# Antibody Fv designs against Carrier domain-containing protein

The target is Carrier domain-containing protein: MTERDTALPAIDPALRERMVEGICALLPHVLKREVTGATADTTLMEALGMSSTSGLELILELEERLDLEISVEELGRDDFGTVGTLADYVAGNLLPEA

The starting Fv, with heavy (HC) and light (LC) chains each numbered sequentially: VH: EVQLVESGGGLVQPGGSLRLSCAASGFTVSNHLMSWVRQAPGKGPEWVANINSRRGTTHYVDSVKGRFTISRDNAKNSLYLQMNSLRAEDTAVYYCARRQNYLVPLGYWGQGTLVTVSS VL: DIQMTQSPSSLSASVGDRVTVTCRASEFIASFLNWYQQKPGKAPKVLIYAASTLQSGVPSRFSGSGSGTDFTLTISSLQPEDFATYYCQQDFGLVWTFGQGTKLEIK

The two are predicted to dock like this:
Amino acid sequence: MTERDTALPAIDPALRERMVEGICALLPHVLKREVTGATADTTLMEALGMSSTSGLELILELEERLDLEISVEELGRDDFGTVGTLADYVAGNLLPEA
Amino acid sequence: EVQLVESGGGLVQPGGSLRLSCAASGFTVSNHLMSWVRQAPGKGPEWVANINSRRGTTHYVDSVKGRFTISRDNAKNSLYLQMNSLRAEDTAVYYCARRQNYLVPLGYWGQGTLVTVSS
Amino acid sequence: DIQMTQSPSSLSASVGDRVTVTCRASEFIASFLNWYQQKPGKAPKVLIYAASTLQSGVPSRFSGSGSGTDFTLTISSLQPEDFATYYCQQDFGLVWTFGQGTKLEIK
């Protein structure tokens, strides 16, 4: 659990699922190769070889494609564990929509 | 309540220009993803352009790139579509639309304004 | 651009029938697929978003399924008010695209 996660109980399950879907769909684009079968449990660094550079590119792609603003102030290495843990971070760190 | 009212449509010759306006009420235009969607007679909708709320970045369907410009005026709470070098195939009803939220797409639409491009 | 192909282009059915409309994306779009209903003279109306989630106020006889590239809209028991044209639309790409539509006519 990261220091940002005083908001953990408030993560909207539908929003989390949206983020999982967005991350999985963007992996081929960000990694520049075919990626099949990715799920929330897929490890980003171990199974997919994601670098810190490609991880930041993924965040930027999510922001632009979904018109989101994601606070990266508390983003840490543990947030890049699995697709699911990154989705938890993103869903818990969106700036409010009006 | 959310309302969108388009205006500025009309008859124009090929090669001409028009500027469409969309007056928004019940929300602040710059806080939301806004779109123009058009529908030619007897055809389905075609997305034309978006302007993102966050930084105001814009995206266009290929057929209008270099000819159309989406913009907004926050003081007037309005969305615009500048259409230059118009072609017959641009003939359509043009809708202003707003994303409902992060999960739900274009949930608010105006009534549309007709653009006819004809000699 | 991501192409969206709907099938069929038109469909005739009777009240009470189960109706299925399909939509195929030219590339992987996960669940970034929405279904709209449009009646003559009106703007399109969201029925289903995120492939399978029903919009508020939409009757439960409407359902969506699919992920990736292949998607289905189902009306479980067709009602007279369901006469309309149905469109799928992807919102995964930077450029959004609609399918060409399926016109549903009531016999």

All structures and outcomes here are computed predictions rather than measurements, and real binding may differ.

## Trial 1: HC Arg54Tyr and LC Ala30Ile

HC Arg54Tyr with LC Ala30Ile is predicted to impair binding greatly against the starting design, which serves as the reference. In CDR-H2, the tyrosine reaches target Leu95 and Pro96, and the backbone hydrogen bonds of HC positions 53 and 54 move from target Asp67 to Glu69. The CDR-L1 isoleucine keeps target Glu21 and adds Ala25. The shift in CDR-H2 may be the cost, though neither swap is isolated.

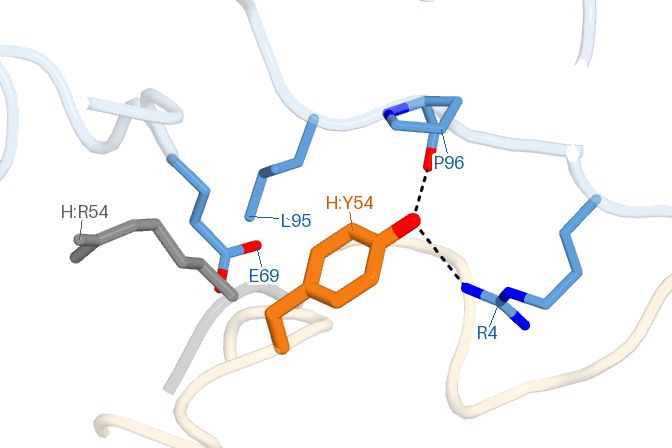
HC Arg54Tyr, with the old binder laid onto the new pose, shows the old side chain in gray, the new in orange, and target Arg4, Glu69, Leu95 and Pro96 in blue. Each close-up shows one of several predicted models, with close polar atoms joined by dashes; a bond that most other predictions lack is treated as absent in the text.

## Trial 2: HC Ser53Ile and LC Ser31Gln

Combining HC Ser53Ile and LC Ser31Gln is predicted to impair binding. Isoleucine keeps the backbone hydrogen bond to target Asp67 but cannot replace the one from the serine hydroxyl. The glutamine gains a hydrogen bond to target Glu17. Setting a hydrocarbon against a carboxylate plausibly outweighs that gain.

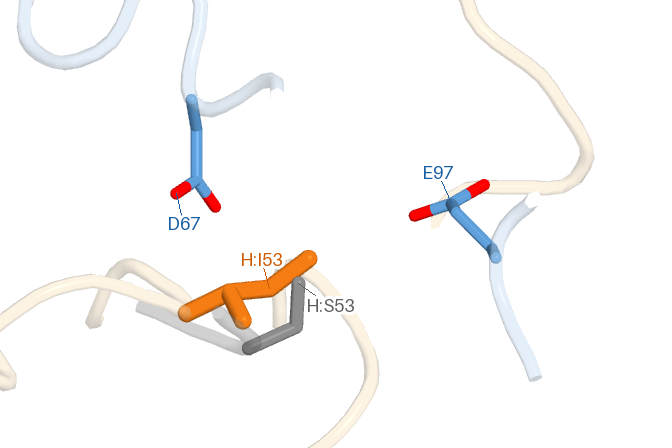
HC Ser53Ile beside target Asp67 and Glu97.

## Trial 3: HC Asn31Ser and LC Phe32Leu

With HC Asn31Ser and LC Phe32Leu, predicted binding is about the same. The CDR-H1 serine only grazes target Ala98, where asparagine rested. LC Phe32 covers target Arg18, Glu21, Gly22 and Leu66, whereas leucine retains just Arg18, so the ring's full reach appears dispensable.

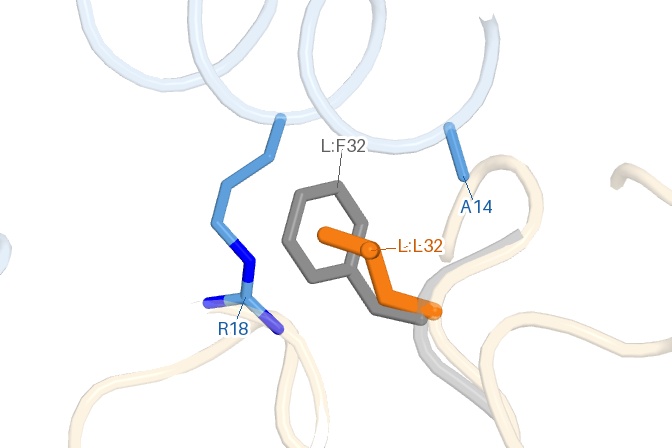
LC Phe32Leu near target Ala14 and Arg18, with the old binder overlaid on the new pose.

## Trial 4: HC Asn31Ser

Alone, HC Asn31Ser leaves predicted binding essentially unchanged. Either side chain lies against Ala98, the target's last residue, suggesting that this contact has no need of an amide.

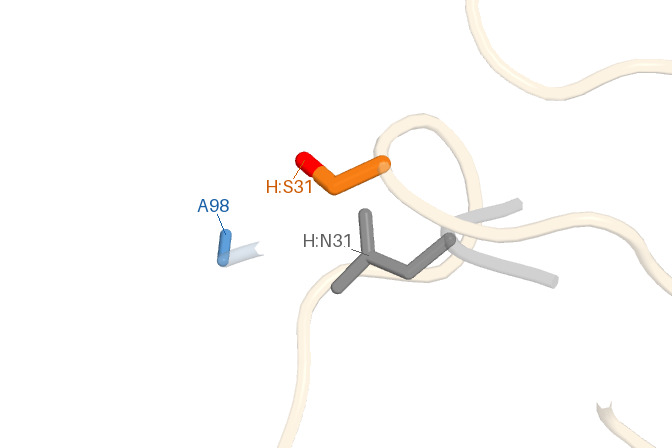
HC Asn31Ser next to target Ala98.

## Trial 5: HC Arg54Lys and HC Arg99His

The pairing of HC Arg54Lys and HC Arg99His is predicted to impair binding. In CDR-H3, HC Arg99 forms salt bridges with target Asp67 and Glu97 and hydrogen-bonds to the backbone of Leu66 and Asp67. The shorter, mostly neutral histidine hardly reaches Asp67. The lysine picks up a salt bridge with target Glu97 but loses the backbone bond to Asp67. Dismantling the HC Arg99 network is a likely cause, although both swaps may contribute.

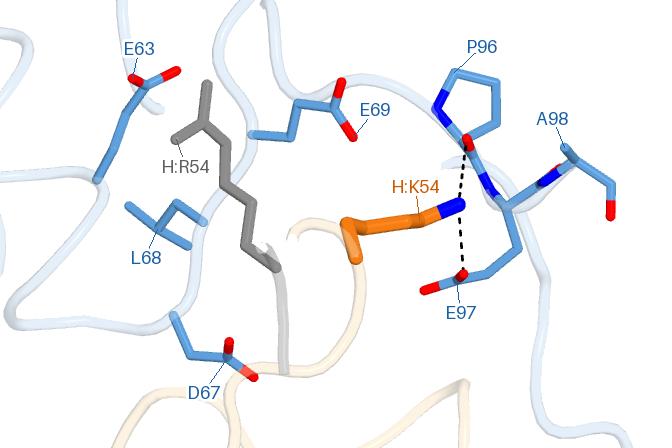
HC Arg54Lys among target residues including Glu63, Asp67, Glu69 and Glu97.

## Trial 6: LC Ser31Gly and LC Phe32Val

Together, LC Ser31Gly and LC Phe32Val are predicted to impair binding severely. Glycine makes a backbone hydrogen bond to target Glu21, which serine only brushed. Valine gives up the ring's broad contact and is left skimming target Arg18. Since leucine was tolerated there, lost packing alone seems an incomplete explanation, and a flexible glycine next door may unsettle CDR-L1.

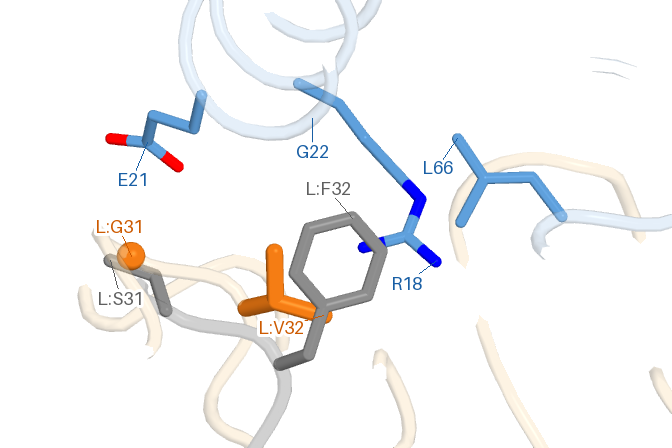
LC Phe32Val and LC Ser31Gly with target Arg18, Glu21, Gly22 and Leu66.

## Trial 7: HC Leu33Met and HC Tyr102Gly

HC Leu33Met plus HC Tyr102Gly is predicted to impair binding greatly. The CDR-H3 tyrosine nestles against target Leu15, Leu68, Leu94 and Glu97 and hydrogen-bonds to the Leu95 backbone. Glycine leaves this largely hydrophobic patch uncovered. Methionine preserves the contact with target Asp67 and adds a backbone bond, so the missing ring is the likelier cause.

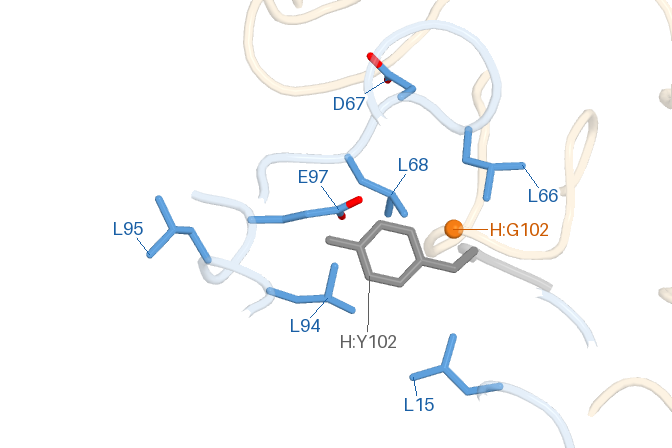
HC Tyr102Gly amid target residues including Leu15, Leu68, Leu94, Leu95 and Glu97.

## Trial 8: LC Ala50Leu and LC Asp91Glu

The swaps LC Ala50Leu and LC Asp91Glu are predicted to impair binding. In CDR-L2, leucine meets target Glu17 and Arg18, where alanine made little contact. In CDR-L3, glutamate maintains the salt bridge with target Arg18. HC His59 loses its hydrogen bond to target Glu64, but that also happened harmlessly in trial 3, so the contacts do not explain the result.

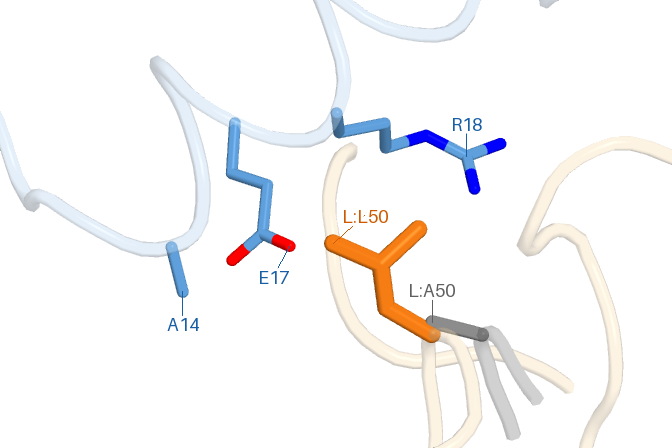
LC Ala50Leu facing target Ala14, Glu17 and Arg18.

## Trial 9: HC Asn101Leu

On its own, HC Asn101Leu is predicted to impair binding sharply. Both residues merely graze target Glu97, and the changes appear elsewhere. HC Leu103 slides from target Ala14 and Leu15 to Met19 and Leu66, while LC Phe92 loses its backbone bond to target Arg65. The asparagine may therefore help hold CDR-H3 in shape despite its scant direct contact.

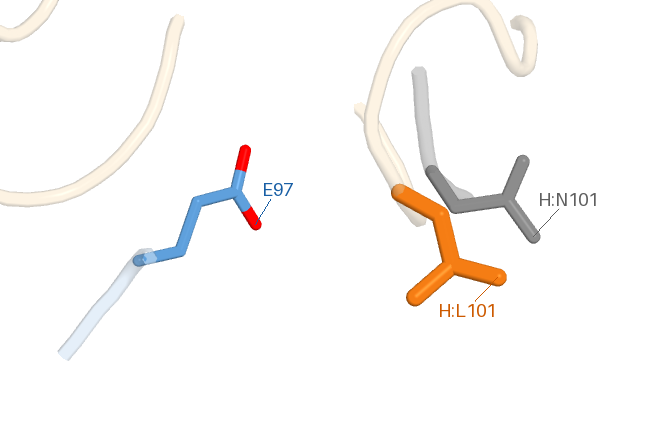
HC Asn101Leu near target Glu97.

## Trial 10: LC Phe32Val and LC Leu94Arg

Predicted binding holds roughly steady with LC Phe32Val and LC Leu94Arg. Valine contacts only target Arg18, and arginine trades leucine's packing against target Glu64 and Arg65 for a like charge near Arg65. New hydrogen bonds from HC His32 to target Ala98 and from the LC Asp91 backbone to target Arg18 may compensate. Tolerance of valine here points to the glycine, or the combination, as the trouble in trial 6.

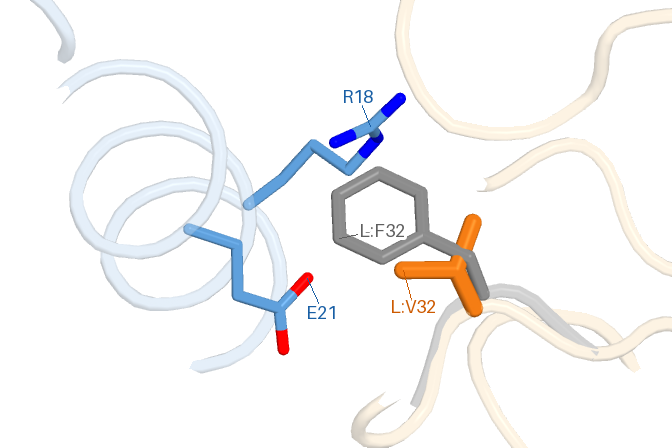
LC Phe32Val by target Arg18 and Glu21, with the old binder superimposed on the new pose.

## Trial 11: LC Gly93Pro

LC Gly93Pro makes little difference to predicted binding. Proline rests against target Arg65 and Leu66, where glycine offered almost nothing, but neighbouring LC Phe92 loses its backbone bond to Arg65. The gain and loss may cancel.

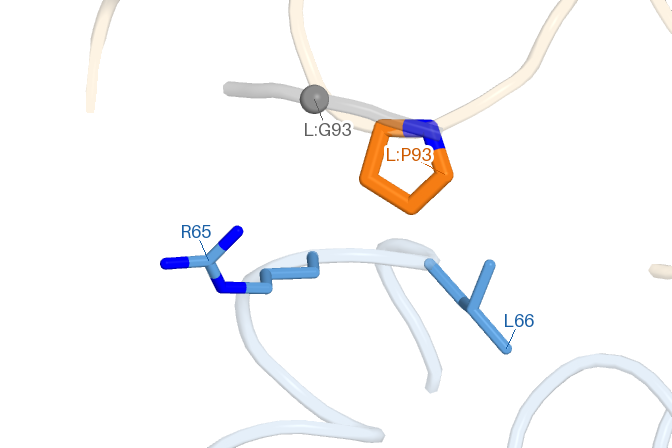
LC Gly93Pro alongside target Arg65 and Leu66.

## Trial 12: HC Arg54Leu

HC Arg54Leu is predicted to leave binding about level. Leucine keeps the backbone bond to target Asp67 and the contact with Glu69, and also touches Glu63. The tyrosine and lysine designs both lost that bond, suggesting that backbone placement matters more here than positive charge.

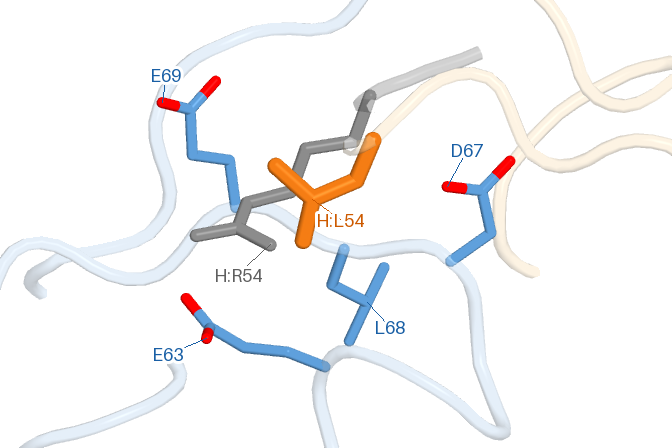
HC Arg54Leu with target Glu63, Asp67, Leu68 and Glu69.

## Trial 13: HC His32Tyr and LC Asp91Asn

HC His32Tyr with LC Asp91Asn is predicted to improve binding, and this design becomes the reference. The tyrosine, like the histidine, only skims the target's C-terminus. The asparagine gives up the salt bridge with target Arg18, which now hydrogen-bonds to the LC Ser31 backbone. A neutral amide may be cheaper to bury than a carboxylate, or better suited to this acidic target, but this trial cannot separate the swaps.

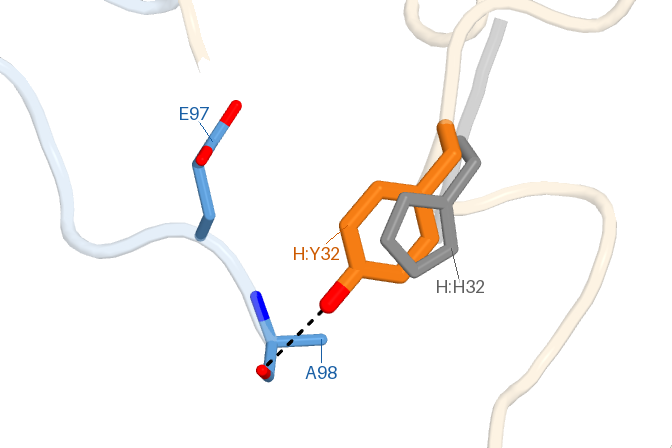
HC His32Tyr beside target Glu97 and Ala98.

## Trial 14: HC Leu103Trp

Against the new reference, HC Leu103Trp is predicted to impair binding greatly. Tryptophan meets target Ala14, Leu15 and Arg18 just as leucine does, but LC Ser31 loses its backbone bonds to target Arg18 and Glu21. The bulky indole may disturb how this target helix sits against CDR-L1.

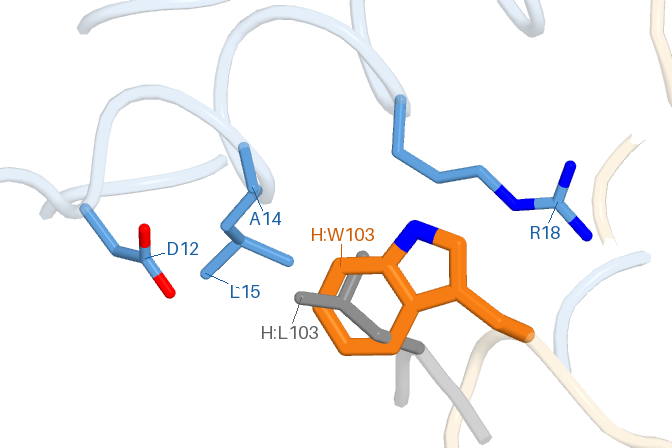
HC Leu103Trp with target Asp12, Ala14, Leu15 and Arg18.

## Trial 15: HC Arg54Lys and LC Phe32Tyr

Introducing HC Arg54Lys and LC Phe32Tyr is predicted to impair binding. In the reference, HC Arg54 has a salt bridge with target Glu63 and a backbone bond to Asp67, and lysine keeps neither. The tyrosine hydrogen-bonds to the target Arg18 backbone but loses Glu21, while LC Ser31 releases Arg18. Either swap could be responsible, though lysine again coincides with losing the Asp67 bond.

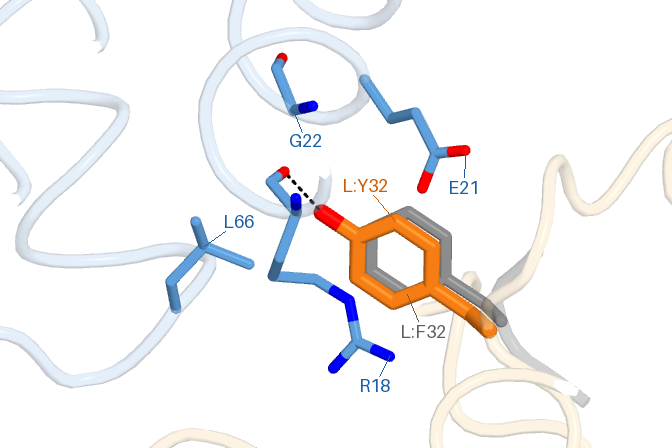
LC Phe32Tyr among target Arg18, Glu21, Gly22 and Leu66.

## Trial 16: HC Tyr32His

The reversion HC Tyr32His is predicted to improve binding and is carried forward. Histidine lies against target Glu97 and hydrogen-bonds to the Ala98 backbone, residues that tyrosine scarcely engaged. The reference now differs from the start only by LC Asp91Asn, which identifies that swap as the source of the predicted gain in trial 13.

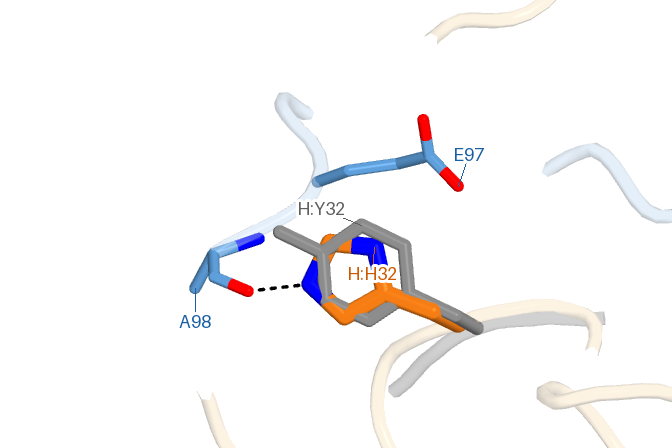
HC Tyr32His beside target Glu97 and Ala98.

## Trial 17: LC Thr53Tyr and LC Leu94Phe

Together, LC Thr53Tyr and LC Leu94Phe are predicted to improve binding, and both enter the reference. From CDR-L2, tyrosine settles against target Ala14, which threonine hardly reached, and hydrogen-bonds to Glu17. In CDR-L3, phenylalanine lies along target Glu64 and Arg65, where the previous reference's leucine only brushed Arg65. Both rings seem to close gaps, and their separate contributions are unknown.

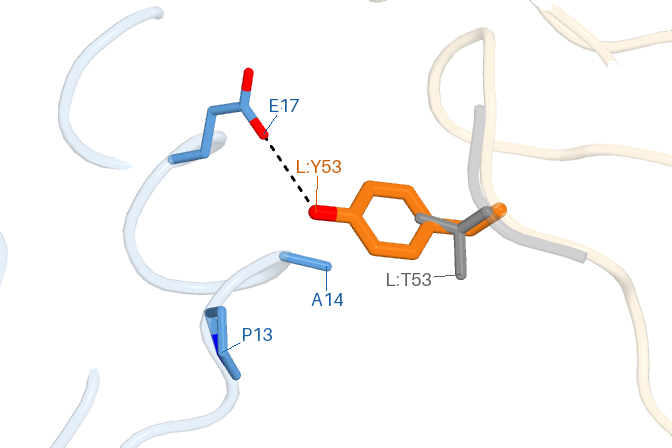
LC Thr53Tyr facing target Pro13, Ala14 and Glu17.

## Trial 18: HC Leu103Pro and LC Phe92Pro

HC Leu103Pro plus LC Phe92Pro is predicted to impair binding severely. The HC proline loses target Arg18, and the LC proline loses both the contact with target Ala25 and the backbone bond to Arg65. HC Tyr102 also leaves target Leu94, Leu95 and Glu97 for Leu15 and Arg18. Proline's constrained backbone probably reshapes one or both CDR3 loops.

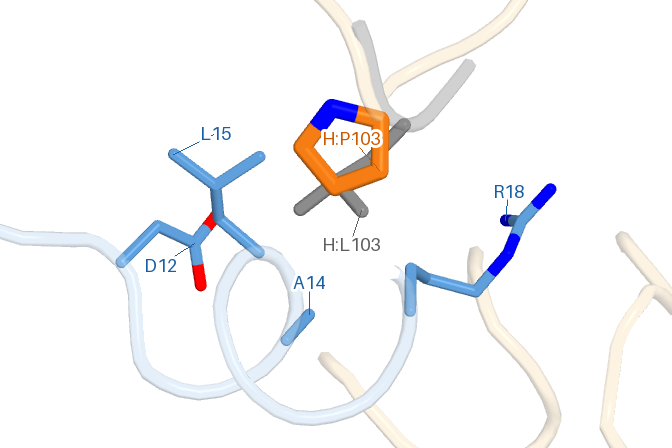
HC Leu103Pro with target Asp12, Ala14, Leu15 and Arg18.

## The final design

The best design comes from trial 17. It carries LC Thr53Tyr, LC Asp91Asn and LC Leu94Phe, which together are predicted to improve binding greatly over the start, and its interface is modelled with confidence.

Its sequence is: VH: EVQLVESGGGLVQPGGSLRLSCAASGFTVSNHLMSWVRQAPGKGPEWVANINSRRGTTHYVDSVKGRFTISRDNAKNSLYLQMNSLRAEDTAVYYCARRQNYLVPLGYWGQGTLVTVSS VL: DIQMTQSPSSLSASVGDRVTVTCRASEFIASFLNWYQQKPGKAPKVLIYAASYLQSGVPSRFSGSGSGTDFTLTISSLQPEDFATYYCQQNFGFVWTFGQGTKLEIK

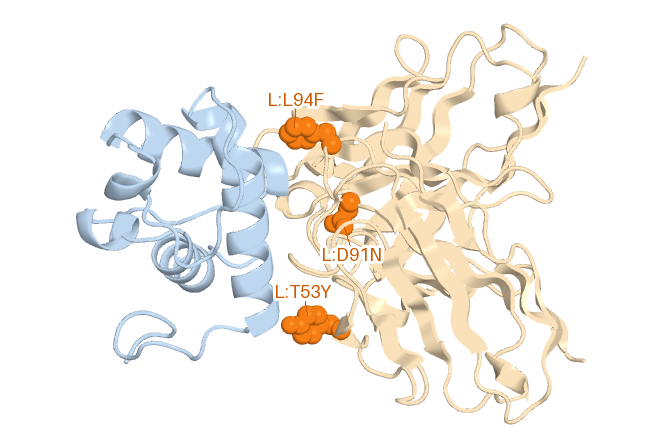
The final complex, with the target in pale blue, the binder in pale orange and the side chains that differ from the start as orange spheres.

## What this target wants from a binder

The predictions favor polar partners for the target's acidic stretch from Glu63 to Glu69. Target Asp67 is central, held by HC Arg99, the HC Ser53 hydroxyl and the CDR-H2 backbone, while HC Asn52 and HC Thr57 hydrogen-bond to target Glu64. HC position 54 accepts arginine or leucine, both of which preserve the backbone bond. On the hydrophobic side, the favored designs keep the HC Tyr102 ring against target Leu68 and Leu94, and the medium-sized HC Leu103 against target Ala14, Leu15 and Arg18.

In the light chain, the predictions prefer neutral LC Asn91 to aspartate, even at the price of a salt bridge. They also favor the aromatic pair of LC Tyr53, by target Ala14 and Glu17, and LC Phe94, by target Glu64 and Arg65. HC position 31 tolerates serine, and LC position 93 tolerates proline.

The clearest swaps to avoid are HC Asn101Leu and HC Leu103Trp, each predicted to impair binding greatly by itself. Paired swaps give less certain warnings against glycine at HC 102 or LC 31, proline at HC 103 or LC 92, and changes that strip hydrogen bonds from target Asp67.